The surface this nanobody covers on its target, a bacterial HicB family antitoxin from a type II toxin-antitoxin system, is a patch of β-strands and connecting loops near the N-terminus.

Target: MKYEKFLVVIEKGPKNFCAYSPDLPGVFTTGKTREETERNMLEALQLHVDGMKADGDKIPRPESSALTMMVEVPTKTEAKKRLEKDKVKPNSWPKLSSRALTSR

Starting nanobody: QVQLQESGGGLVQAGGSLRLSCAASGIAFIGSDIAWYRQTPGKQRERIAIIHRNGRISYVDSVKGRFTISRDDAKNTMYLQMNSLIPEDTAVYYCNLFGLYDGWWQLFWGRGTQVTVSS

Modelled complex:
């Protein structure tokens, strides 16, 4: 028995939730709760994959990944202070100068 | 109320080109996932091209390099440029939108437009 892992993203809307997968664009579901949406998404994914296999279609390789990052959310005052320091201190990055100046 | 209206379908010779349009009213393409599907009789409707709301575009392998999905947000219209058409592309093509409407995530479909590719 072969399984594939698909990344699922759940988004909260004003009145319900939705789910989708970056690995299988076009598979969507909704639900009134996060838990219902998860169950509905598994069902939708399974139905879609079953249909692809029945039609002889290739299952896309799951290539997406996700992580969460902690980012400090400063006050307006703190943000302004940080921006003032960054404008004045480009030379305060000597250990990152080659990478930071060319990042992006 | 939301309406999706496809146009541009028809009969075309193999090797030819065709451009489909889908105009939306009652909901904006901005902030929505928008897609083209197609269906032949007796088969499941298949998604062939999608623009995700973050701007990512995806195609199924059978149309990559031949079909191009695009959108014009000012006209609230999506397009499918179909080049190098083959008889296997014969199908009813549907416009699809997934987005927020009246606070609800909802899925909307157009009525479909027939594309027929003759050999």
């Amino acid at each position: 028995m072969k399984y594939e892992k698909f990344l699922v993203v759940i988004e909260k809307g004003p009145k319900n939730f939705c789910a989708y997968s970056p690995d299988l664009p076009g598979v969507f579901t909704t639900g009134k709760t996060r838990e219902e949406t998860e169950r509905n998404m598994l069902e939708a994914l399974q139905l879609h994959v079953d249909g692809m296999k029945a039609d002889g279609d290739k299952i896309p390789r799951p290539e997406s990944s996700a992580l969460t990052m902690m980012v400090e959310v400063p006050t307006k005052t703190e943000a302004k202070k940080r921006l003032e320091k960054d404008k004045v201190k480009p030379n305060s990055w000597p250990k990152l100068s080659s990478r930071a100046l060319t990042s992006r | 109320q939301v309406q999706l209206q496809e146009s541009g379908g028809g009969l075309v010779q193999a090797g030819g080109s065709l451009r489909l349009s889908c105009a939306a009213s009652g909901i904006a393409f901005i902030g929505s996932d928008i897609a083209w599907y197609r269906q032949t009789p007796g088969k499941q409707r298949e998604r062939i091209a999608i623009i995700h709301r973050n701007g990512r575009i995806s195609y199924v392998d059978s149309v990559k390099g031949r079909f191009t999905i695009s959108r014009d947000d000012a006209k609230n219209t999506m397009y499918l440029q179909m080049n190098s058409l083959i008889p296997e592309d014969t199908a009813v093509y549907y416009c699809n939108l997934f987005g927020l409407y009246d606070g609800w995530w909802q899925l909307f479909w157009g009525r479909g437009t027939q594309v027929t590719v003759s050999s």

Numbering is sequential along each chain and follows no antibody scheme. Nothing here is measured: structures and outcomes alike are computed predictions. Each design makes one substitution in the reference, meaning the best design so far, initially the starting nanobody.

L100G removes a CDR3 side chain that rests against target P14. The design scores below the reference, and the model can no longer place the binder with confidence. Losing the nonpolar contact may be responsible, as may glycine's extra flexibility.

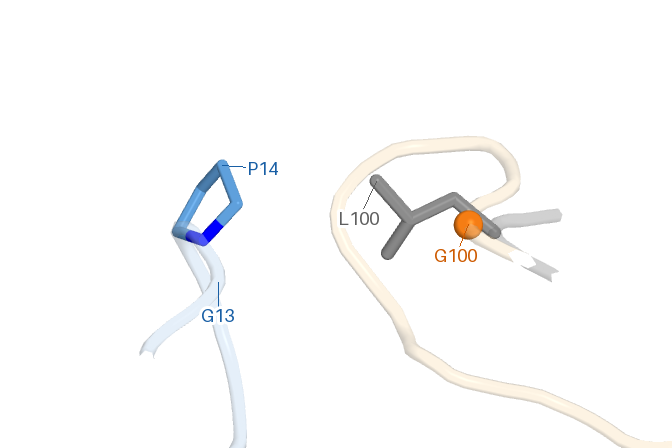
L100G near target G13 and P14, with the old side chain in gray, the new residue in orange and target residues in blue. In every panel, a dashed line is a polar contact in that particular model; a bond that most other predictions lack is treated as absent in the text.

I50D puts a carboxylate in CDR2, where the isoleucine only grazes target P25 and F28. Predicted affinity rises, and I50D joins the reference. The aspartate merely brushes P25, so its contacts don't explain the gain.

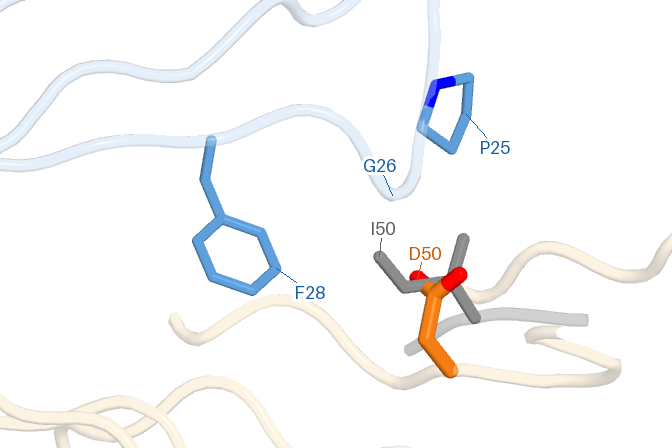
I50D beside target P25, G26 and F28.

G103M adds a side chain to a CDR3 glycine whose backbone hydrogen-bonds to the backbone of target K15. Predicted binding is weaker. Methionine keeps that bond and lies against target P14 and K15, but binder D102 loses its backbone hydrogen bond and salt bridge to K15. The added bulk probably displaces its neighbour.

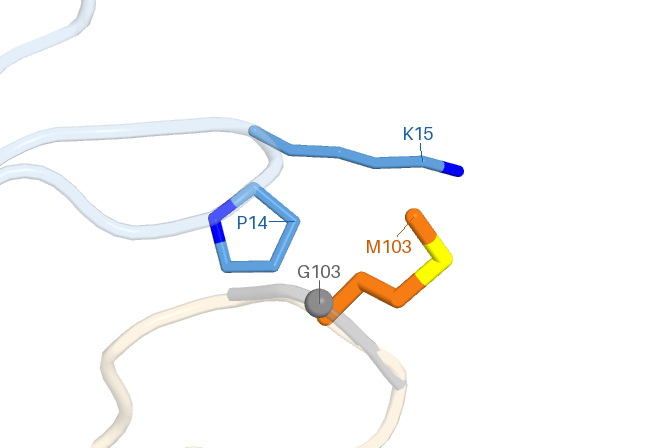
G103M with target P14 and K15.

R53Y replaces the CDR2 arginine that forms a salt bridge with target E11. The modelled interface deteriorates. Tyrosine settles against target Y20, and binder W105 gains contact with target G13, but the salt bridge goes. Target P25 also loses its backbone hydrogen bond with binder R47 and its contact with binder S58. The new packing apparently cannot cover those losses.

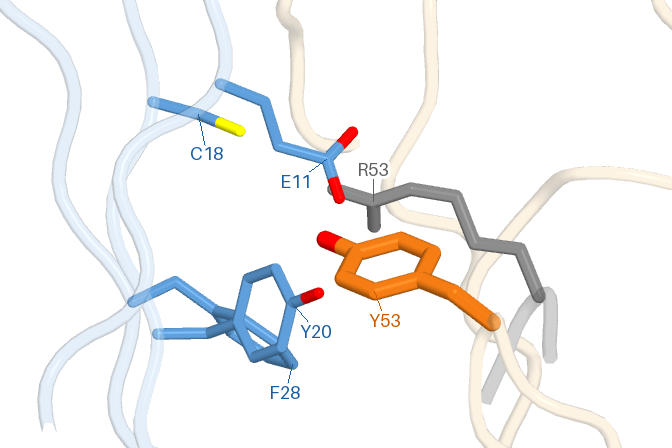
R53Y among target E11, C18, Y20 and F28.

D102P changes the CDR3 aspartate that holds target K15 through both a backbone hydrogen bond and a salt bridge. By the model, this design is less likely to bind. Proline hardly reaches K15. It has neither a charge nor a backbone NH, and it restricts the loop's shape, so this design alone cannot tell us which matters.

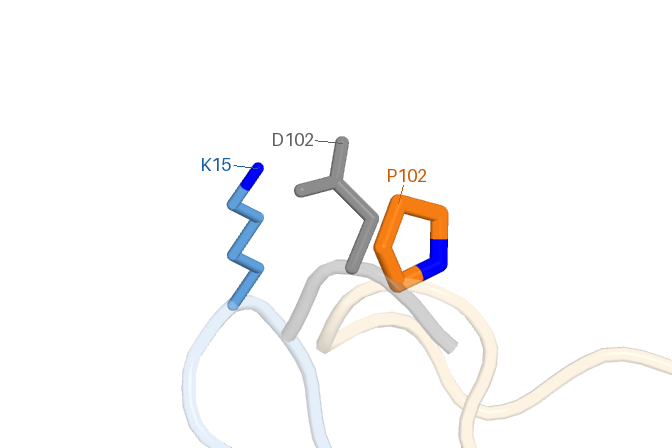
D102P next to target K15.

W105R swaps out a CDR3 tryptophan that lies across target N16, F17 and C18, with a backbone hydrogen bond to N16. Predicted affinity falls sharply. No reliable binding arrangement emerges, which suggests that the broad, flat indole is an anchor that a flexible, charged chain cannot replace.

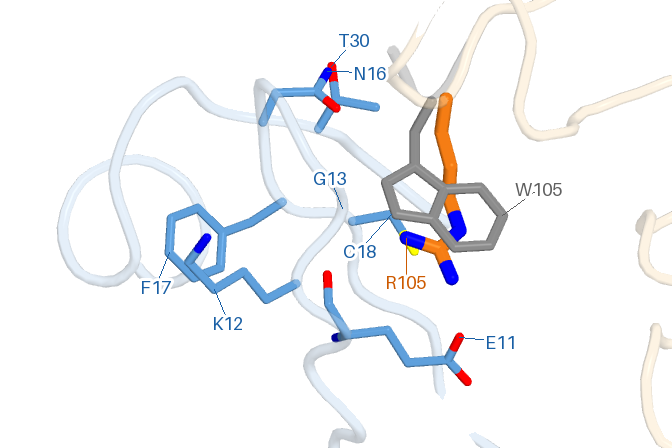
W105R, laid onto the earlier design's pose, with target residues including G13, N16, F17 and C18.

R56I alters a CDR2 arginine that hydrogen-bonds to the backbone of target P22. The design scores about level with the reference, which keeps R56. Isoleucine finds no lasting contact with the target, so the bond from this position seems dispensable.

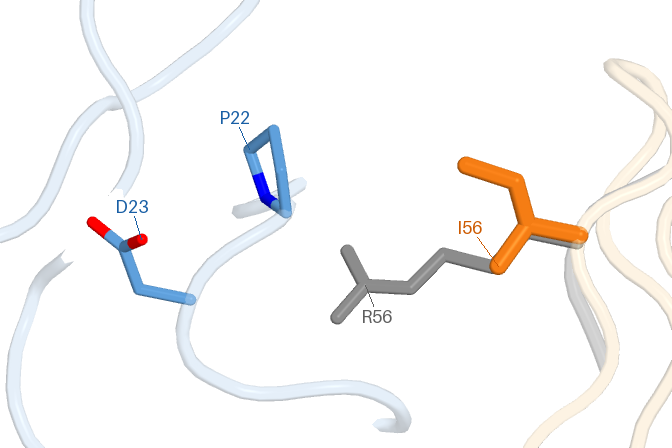
R56I near target P22 and D23.

D102G removes the side chain of the aspartate paired with target K15. Predicted binding is essentially unchanged, and D102 stays. Glycine gives up the salt bridge but preserves the backbone hydrogen bond. That points to the backbone, more than the missing charge, as the trouble with proline.

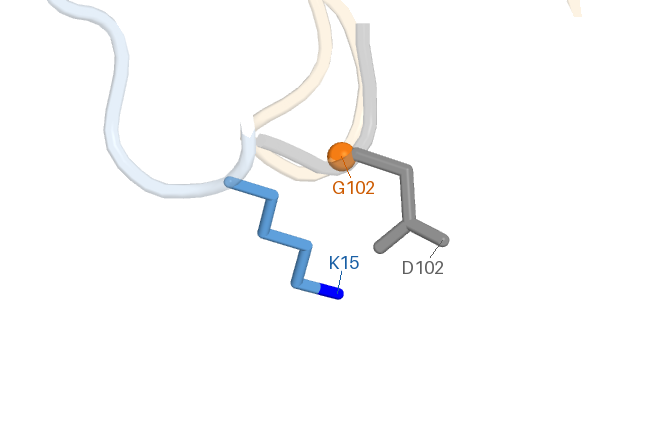
D102G beside target K15.

D33W puts a large aromatic residue into CDR1. The aspartate touches target F28 in the starting design but has no steady contact in the current reference. The modelled interface improves, and D33W is carried forward with I50D. Tryptophan sits against target Y20 and F28, and binder R53 gains a hydrogen bond to Y20. Binder H52, S58 and L107 lose their contacts with target Y20, P25 and F28, respectively. An indole plausibly covers this aromatic patch well enough to outweigh them.

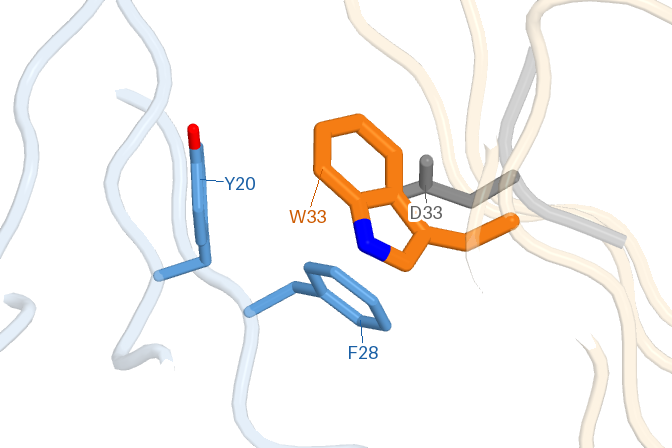
D33W with target Y20 and F28.

H52R lengthens a CDR2 residue that now has no consistent partner on the target. Predicted binding is stronger, so the reference takes on H52R too. Arginine hydrogen-bonds to the backbone of target P22 and lies along P25. Its reach probably helps, letting the tip donate to a backbone carbonyl while the rest of the chain covers a proline ring.

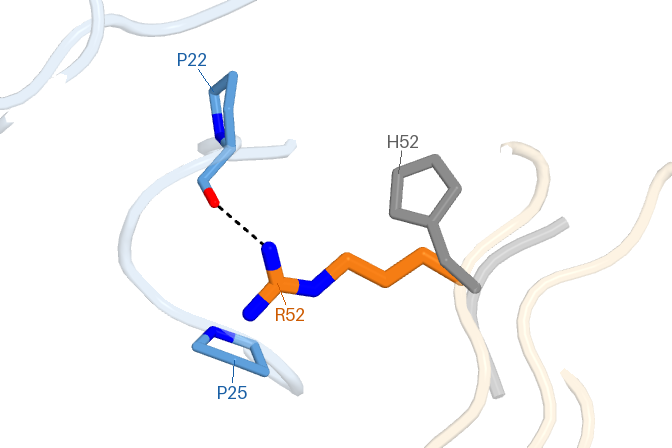
H52R near target P22 and P25.

F98L shrinks the CDR3 residue that sits on target C18, F28 and T30. This design scores far below the reference. Leucine still meets C18 and F28 but misses T30, and binder R53 loses its bond to target Y20. In the framework, binder Y37 gains a hydrogen bond to the backbone of target G26, while target D55 pairs with binder K43 but also comes near the like-charged binder E46. These changes suggest that the nanobody shifts without the full ring to seat it.

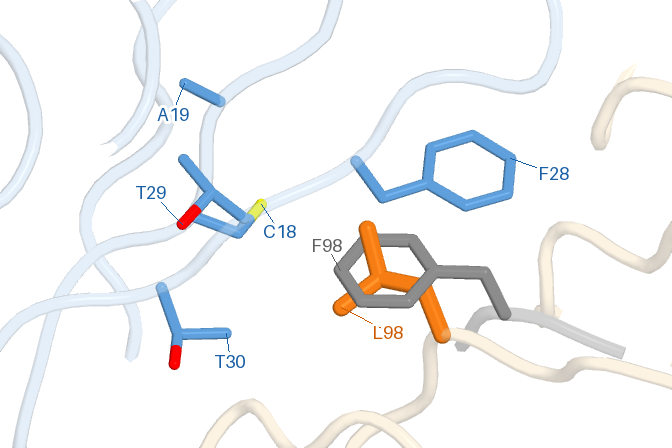
F98L among target C18, A19, F28, T29 and T30.

D102T puts a neutral, branched residue in place of the aspartate that engages target K15 by charge and backbone. Predicted affinity holds roughly steady, and the reference is unchanged. Like glycine, threonine retains the backbone hydrogen bond without the salt bridge, further evidence that the charge adds little.

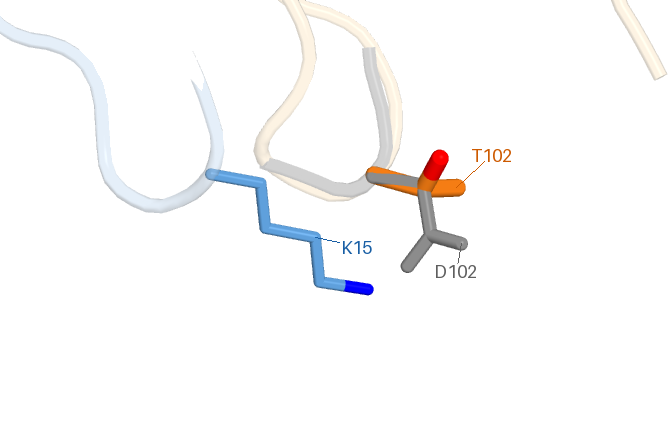
D102T with target K15.

F98Y adds a hydroxyl to the ring lying on target C18, F28 and T30. Predicted binding is much weaker. Tyrosine keeps those contacts and even hydrogen-bonds to the backbone of target T29, but binder R47 and R53 lose their hydrogen bonds to target P25 and Y20, respectively. Accommodating the hydroxyl may push the binder out of position. Together with leucine, this suggests a site closely fitted to phenylalanine.

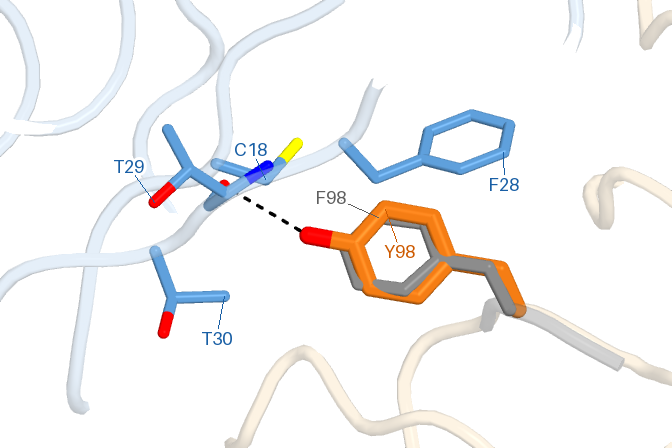
F98Y beside target C18, F28, T29 and T30.

W104K replaces the CDR3 tryptophan that leans on target K15 and N16. The modelled interface deteriorates. Lysine touches only K15, so the likely costs are reduced coverage of the loop and a positive charge placed beside another.

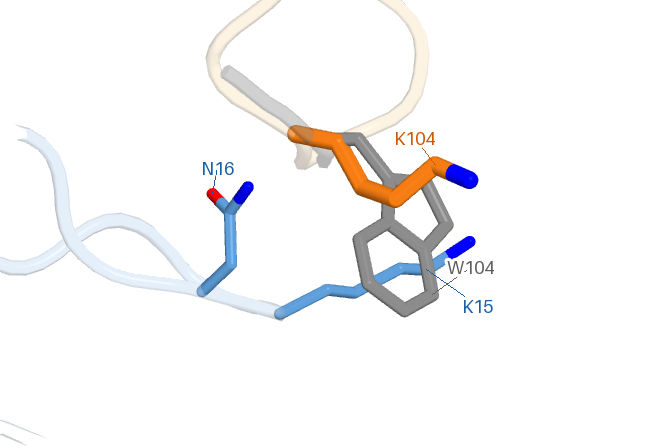
W104K near target K15 and N16.

L100P puts a rigid ring where leucine meets target P14. The model makes this design far less likely to bind, and cannot settle on a placement for it. Proline probably distorts CDR3 while also lacking leucine's reach.

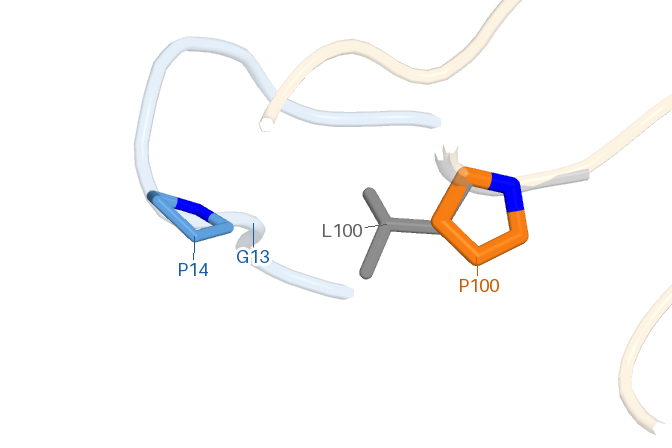
L100P with target G13 and P14.

L100M exchanges that same leucine, against target P14, for an unbranched side chain. It scores on a par with the reference, which keeps leucine. Methionine maintains the P14 contact. Set beside glycine and proline, this suggests that the position needs a fairly long nonpolar side chain on an ordinary backbone.

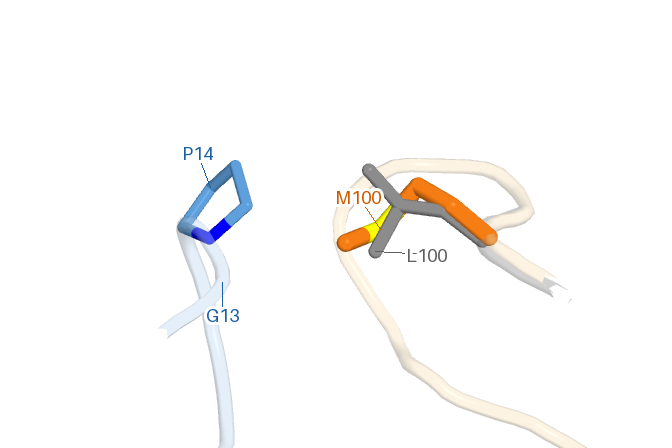
L100M next to target G13 and P14.

The best design overall combines I50D, D33W and H52R. It scores far above the starting nanobody, and its interface is predicted with confidence.

Final nanobody: QVQLQESGGGLVQAGGSLRLSCAASGIAFIGSWIAWYRQTPGKQRERIADIRRNGRISYVDSVKGRFTISRDDAKNTMYLQMNSLIPEDTAVYYCNLFGLYDGWWQLFWGRGTQVTVSS

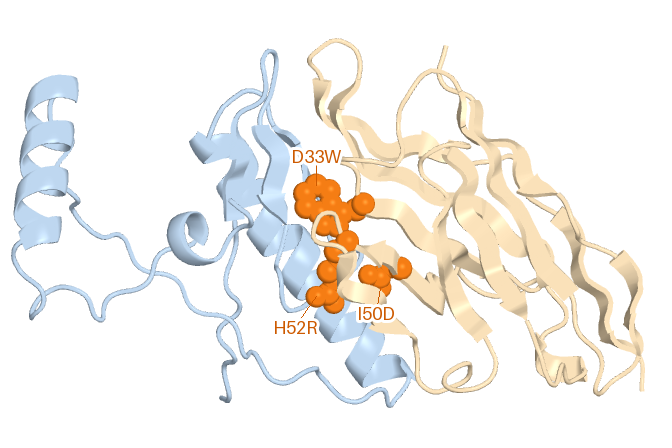
The final complex, with the target in pale blue, the binder in pale orange and side chains that differ from the start as orange spheres.

The predictions favor a binder that covers this target's strands with aromatic rings: F98 on target C18, F28 and T30, W105 across target G13 and N16 to C18, and W33 on target Y20 and F28. Along the target's P14 to N16 loop, they favor leucine or methionine at binder position 100, glycine at 103 and tryptophan at 104. Position 102 accepts aspartate, glycine or threonine, all of which keep the backbone bond to target K15.

Around that core, the model prefers arginine at 52, reaching the backbone of target P22, and at 53, engaging target E11 and Y20. Framework R47 also bonds to target P25, though it is never varied. Aspartate is preferred to isoleucine at 50 for unclear reasons, and 56 tolerates isoleucine.

The predictions argue against proline at 100 or 102, glycine at 100, methionine's bulk at 103, tyrosine at 53, and positive side chains in place of the CDR3 tryptophans. At F98, even the usually conservative changes to leucine and tyrosine carry a large predicted cost.